Engineer: What surface does this antibody Fv cover on its target, an Lrp family DNA-binding transcriptional regulator from Phyllobacterium?

The target reads: MKPVFLQLQCAPGKTYEVAKTLFEREIVSELYSTSGEFDLLAKIYIPEDQDIGKFININVLDIAGIARSLTTLTFTAF

The starting Fv reads: VH: EVQLQQSGAELVRPGASVKLSCTASGFFSRIPRYHWVKQRPEQGLEWIGRIITFFGSERYAPKFQDKATITADTSSNTAYLQLSSLTSEDTAVYYCTRNFGVSGERVTYWGQGTTLTVSS VL: DIQMTQTTSSLSASLGDRVTISCRASQDAYYRLNWYQQKPDGTVKLLIYYNSYLQSGVPSRFSGSGSGTDYSLTISNLEQEDIATYFCQQYSPGYYTFGGGTKVEIK

Analyst: The heavy chain covers a helix running through Y16, F23 and E24, the light chain reaches M1, P47 and a second helix, and both meet at the acidic loop residue E26. All structures and binding effects here are computed, not measured. Binder residues carry H: or L:, target residues have no prefix, and numbering is sequential along each chain.

Engineer: With the starting design as the template, our running best, what does H:I52->F/H:V102->N do?

Analyst: It scores below the template. In CDR-H2, phenylalanine keeps F23 but loses isoleucine's contact with E24. In CDR-H3, asparagine stays against E26 and adds a hydrogen bond to the V28 backbone. Either swap could be responsible.

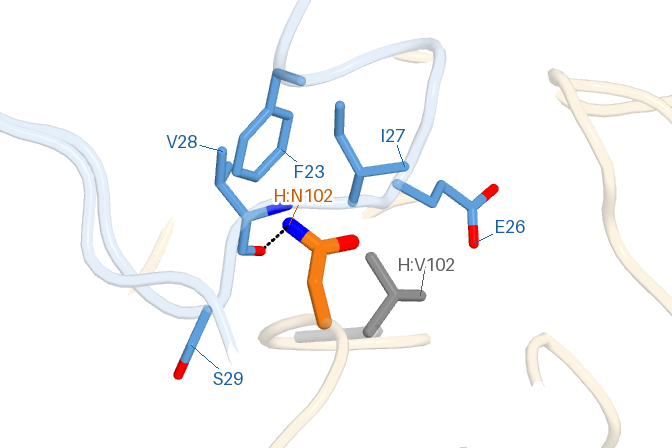
H:V102->N near E26 and V28, with the old side chain gray, the new orange and target residues blue. Here and below, any dashes link polar atoms that lie close in one sampled model; the discussion ignores those that don't recur across predictions.

Engineer: And H:R30->T/H:R106->L?

Analyst: That mutant scores about level. H:R30's contact with E30 and H:R106's salt bridge to E26 both go, perhaps offset by H:F54 meeting Y16 and L:Y50 meeting M1.

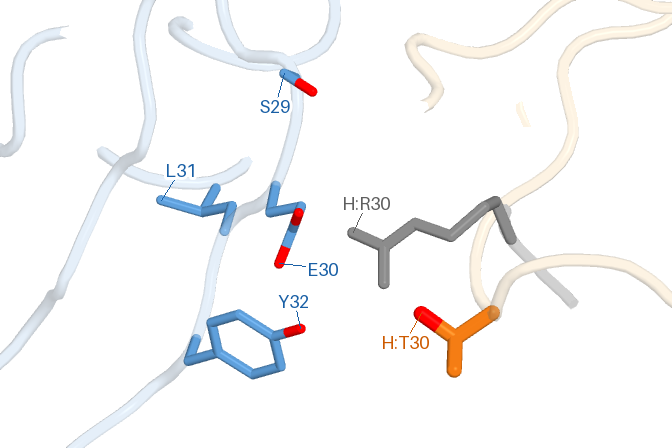
H:R30->T beside S29 and E30.

Engineer: What about H:R30->T/H:I31->V?

Analyst: Again there is no real change. Threonine gives up E30 and only brushes S29, while valine still rests against F23. CDR-H1 seems to tolerate shorter side chains here.

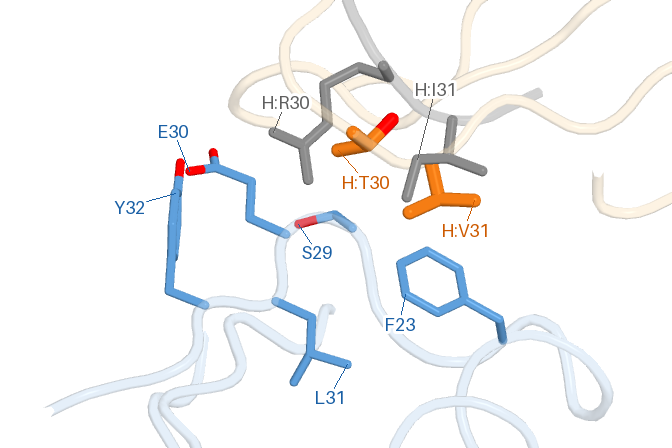
H:R30->T/H:I31->V with F23, S29 and E30.

Engineer: How does H:S103->G/L:Y53->F fare?

Analyst: It ties with the template. The serine has only glancing contacts to lose. Phenylalanine keeps M1 and P47 but lacks the hydroxyl that bonds to the E48 backbone. Meanwhile, CDR-H3 gains contacts with V28 and S29.

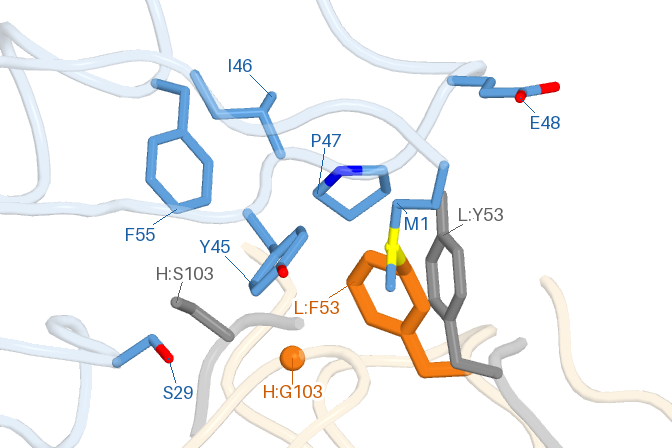
H:S103->G/L:Y53->F with M1, Y45, P47 and E48.

Engineer: And H:F55->W/L:Y50->D?

Analyst: It scores about the same. Tryptophan loses Y16 but still covers A19, K20 and F23, so another aromatic apparently fits that helix. Aspartate in CDR-L2 gives up the tyrosine's contacts with P47 and the target's F55.

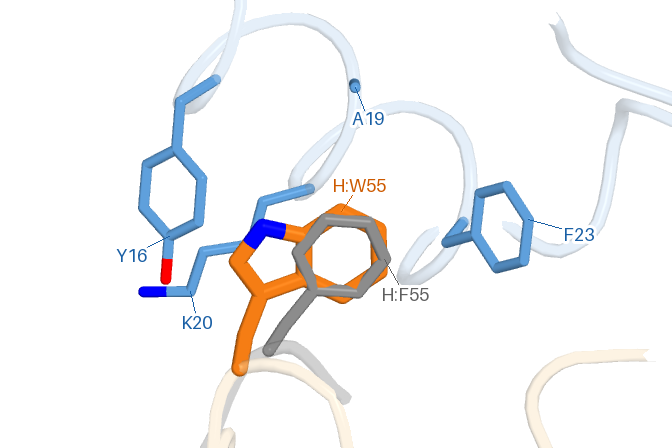
H:F55->W beside A19, K20 and F23.

Engineer: What comes of H:G104->P/L:Y91->W?

Analyst: This pair scores above the template and replaces it. Proline settles against M1 and Y45, which glycine only grazes, and its ring may also stiffen CDR-H3. Tryptophan touches E26 more lightly than tyrosine does, and H:E105 gains a hydrogen bond to S29. Neither swap can take the credit alone.

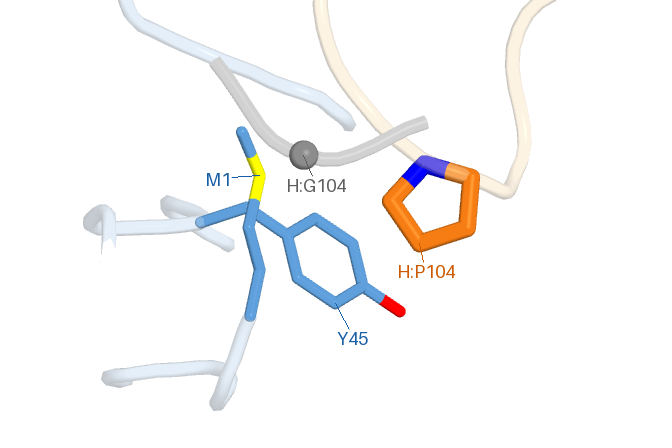
H:G104->P by M1 and Y45, with the old binder laid onto the new pose.

Engineer: From there, H:F54->G/L:Y30->K?

Analyst: The result is level. Glycine gives up most of the ring's contact with Y16, and lysine loses a faint touch on Q50. Neither aromatic looks essential in this template.

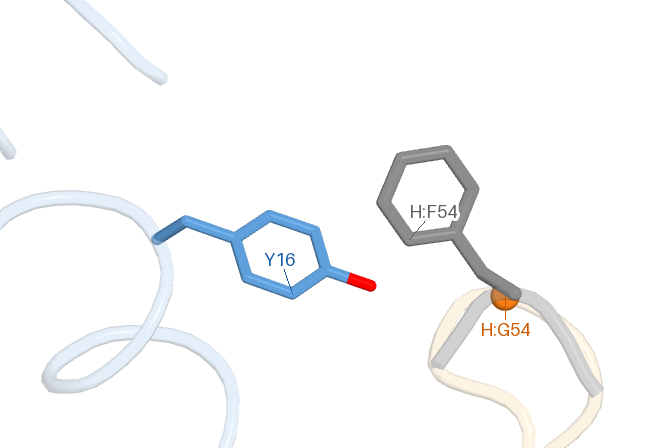
H:F54->G next to Y16.

Engineer: And H:R50->K/H:F55->V?

Analyst: That scores below the template. Where arginine only skims E24, lysine bonds to its backbone and forms a salt bridge with E26, though H:R33 loses its own bridge there. Valine keeps K20 and makes a backbone hydrogen bond to Y16, but leaves A19 and F23. The new polar links may not repay that lost hydrophobic cover.

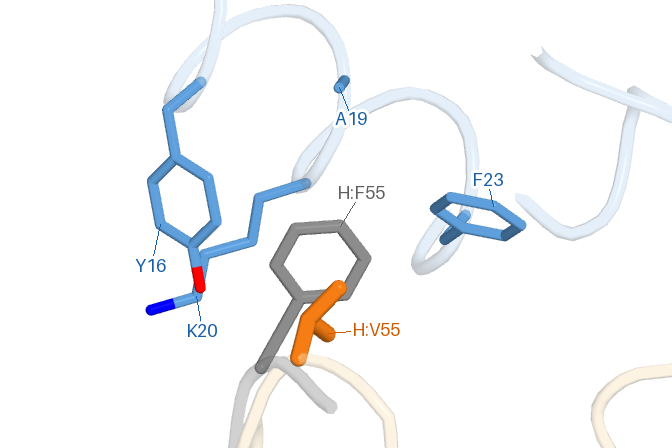
H:F55->V with Y16, A19, K20 and F23.

Engineer: What does H:S103->G do alone?

Analyst: It scores above the template and is carried forward. Serine's contact with Y45 fades, but neighboring H:V102 now lies against E26, I27 and V28. Glycine may let the loop fit more closely. Since the same swap ties earlier alongside L:Y53->F, its benefit seems to depend on context.

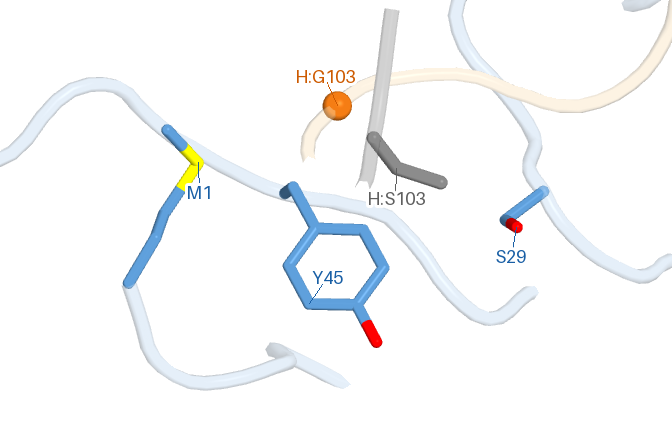
H:S103->G near M1, S29 and Y45.

Engineer: How about H:G101->W/L:Y31->S?

Analyst: Scoring above the template, this mutant takes its place. Where glycine hardly reaches the target, tryptophan bonds to the E26 backbone and leans on S29. H:G103 gains a backbone hydrogen bond to S29, although H:V102 loses its contacts. In CDR-L1, serine sheds tyrosine's packing around P47 and its bond to N59, while L:Y30 engages Q50 and I58. The gain could come from either loop.

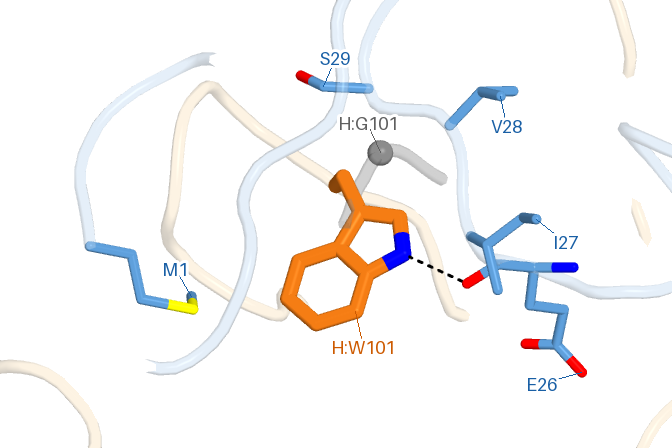
H:G101->W along E26, V28 and S29.

Engineer: And H:F55->E/L:Y50->I?

Analyst: It scores far below the template. Glutamate loses the ring's hold on A19, K20 and F23, while isoleucine keeps P47 but not M1. A carboxylate plausibly suits that largely nonpolar helix patch poorly, though both swaps may contribute.

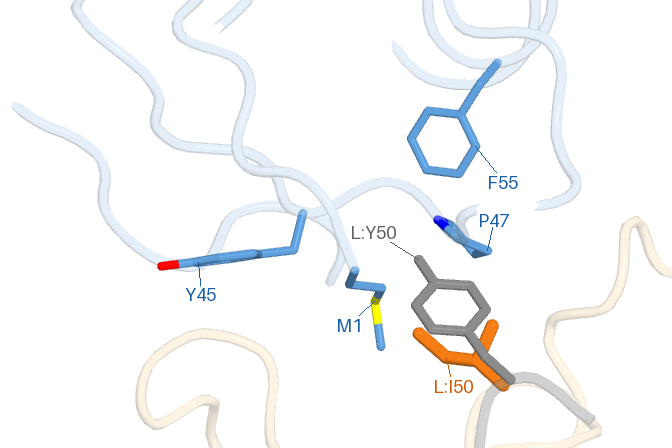
L:Y50->I beside M1 and P47.

Engineer: What happens with H:P104->S?

Analyst: The score holds about steady. Serine meets M1 and Y45 as proline does, suggesting that this template does not need the rigid ring.

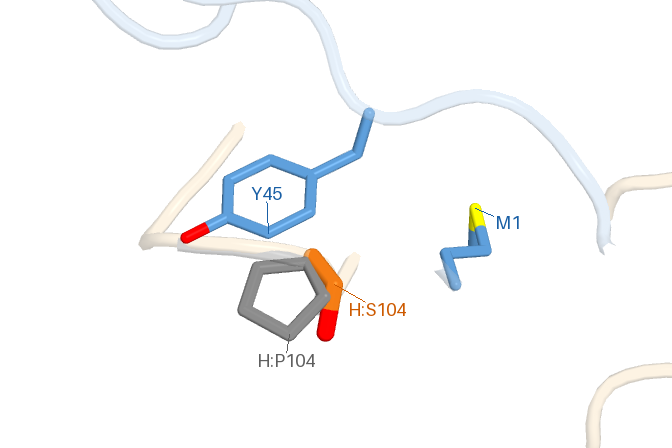
H:P104->S with M1 and Y45.

Engineer: And H:R106->D/L:Y49->Q?

Analyst: This one falls far below the template. Aspartate loses the E26 salt bridge, glutamine loses the framework tyrosine's light touch on M1, and the hydrogen bonds from H:W101 and H:G103 disappear. Leucine at H:106 is tolerated in an earlier pair, so the missing bridge alone is a weak explanation. Added negative charge facing an acidic surface, or the framework swap, may matter more.

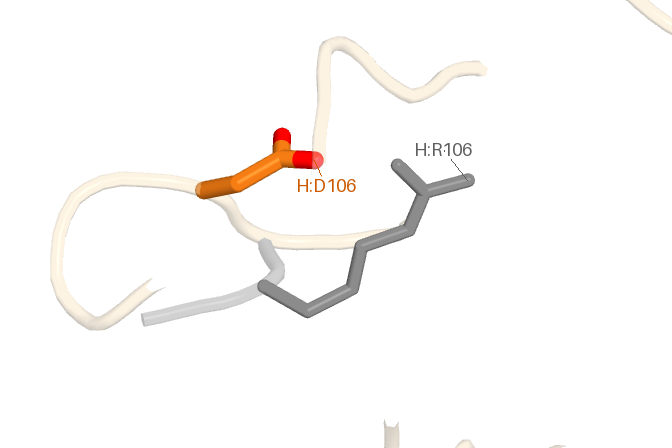
H:R106->D, with the old binder laid onto the new pose.

Engineer: What about H:R33->Q?

Analyst: It scores on a par with the template. Glutamine stays against E26 but loses the salt bridge and arginine's contacts with F23, including a hydrogen bond to its backbone. The contacts do not explain why this costs so little.

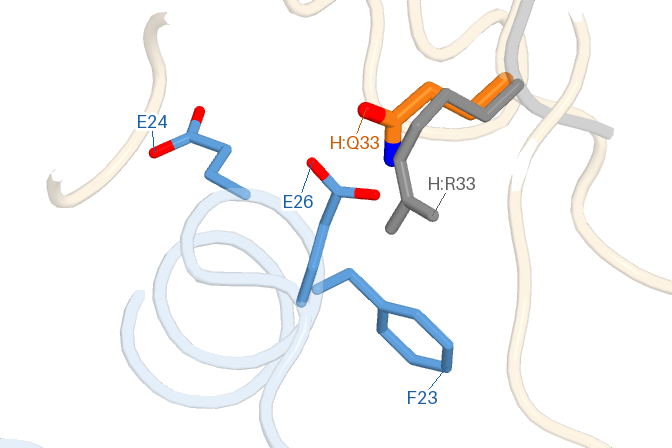
H:R33->Q near F23, E24 and E26.

Engineer: And L:G94->Y/L:Y96->W?

Analyst: The pair comes out even. In CDR-L3, tyrosine turns glycine's faint contacts into packing against E24 and a hydrogen bond to R25. Tryptophan keeps the bond to E26 but loses the packing there.

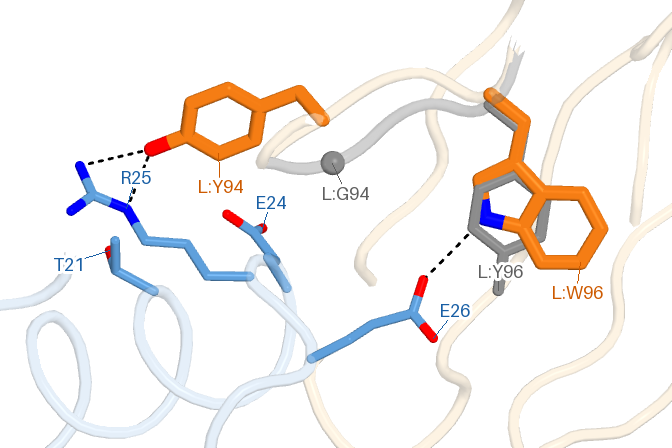
L:G94->Y/L:Y96->W with E24, R25 and E26.

Engineer: How does H:G103->L do?

Analyst: It scores below the template. Leucine reaches Y45, but the backbone bond to S29 goes, as do H:W101's bond to E26 and H:P104's contact with M1. Bulk here probably displaces the surrounding loop.

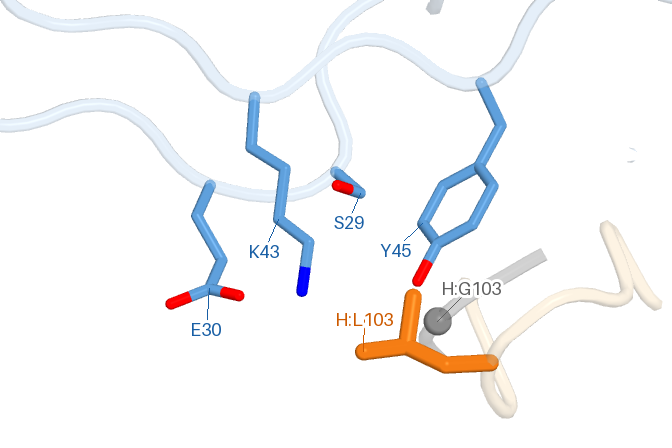
H:G103->L beside S29 and Y45.

Engineer: And H:G103->D/L:Y49->R?

Analyst: That also lands below the template. Aspartate touches S29 and Y45 but loses glycine's backbone bond and sits near E30, where like charges may repel. H:W101 loses its hold on E26 and S29. Arginine, like the tyrosine, only grazes M1, though it may share the cost.

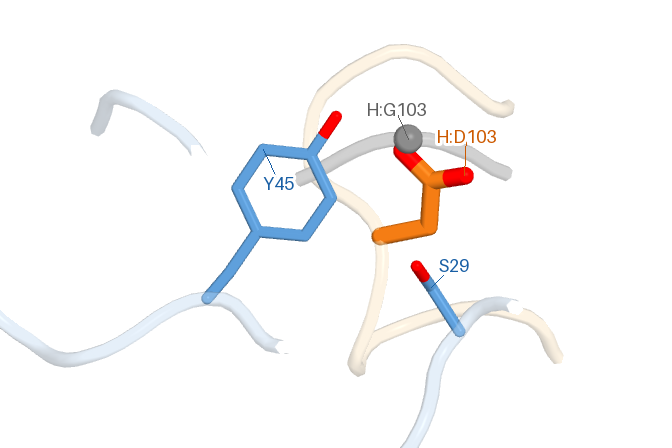
H:G103->D with S29 and Y45.

Engineer: What about L:Y30->N/L:Y50->G?

Analyst: The mutant scores below the template. Asparagine loses I58 and the backbone bond to Q50, and glycine leaves M1 and P47. Each tyrosine is replaced without net cost in an earlier pair, so the drop may reflect losing both, or their roles in this template.

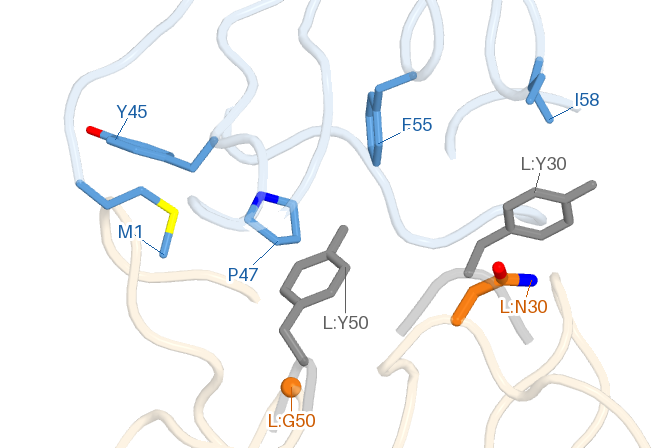
L:Y30->N/L:Y50->G with M1, P47 and I58.

Engineer: Which design is best overall?

Analyst: The one carrying H:G101->W/H:S103->G/H:G104->P/L:Y31->S/L:Y91->W. It scores far above the start, and its interface is predicted with confidence.

Its sequence is: VH: EVQLQQSGAELVRPGASVKLSCTASGFFSRIPRYHWVKQRPEQGLEWIGRIITFFGSERYAPKFQDKATITADTSSNTAYLQLSSLTSEDTAVYYCTRNFWVGPERVTYWGQGTTLTVSS VL: DIQMTQTTSSLSASLGDRVTISCRASQDAYSRLNWYQQKPDGTVKLLIYYNSYLQSGVPSRFSGSGSGTDYSLTISNLEQEDIATYFCQQWSPGYYTFGGGTKVEIK

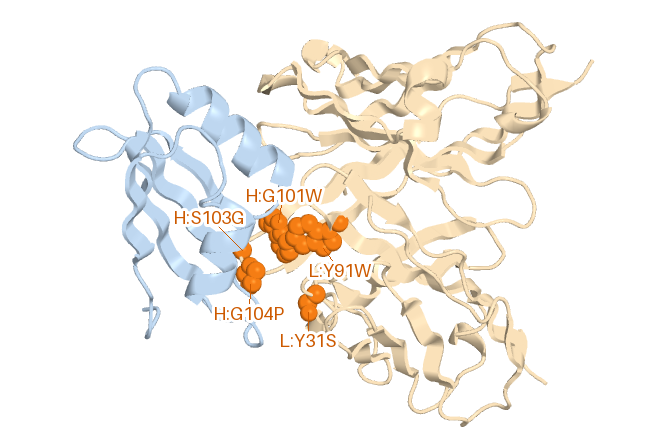
The final complex, with the target pale blue, the binder pale orange and side chains that differ from the start as orange spheres.

Engineer: So what does this target want from a binder?

Analyst: The predictions favor a CDR-H3 that fits closely along E26 to S29, with tryptophan at H:101, glycine at H:103, and a compact proline or serine at H:104 against M1 and Y45. Of these, only the glycine's benefit is shown in isolation. They also favor an aromatic at H:55 over A19, K20 and F23, and tyrosines at L:30 and L:50 covering I58, M1 and P47. H:R33, H:R106 and L:Y96 offer E26 positive charge or hydrogen bonds, though neither salt bridge seems indispensable by itself.

The predictions disfavor bulk at H:103. On the less certain evidence of paired swaps, avoid a small or acidic residue at H:55, stripping both of those tyrosines at L:30 and L:50, and negative charge at H:103 or H:106.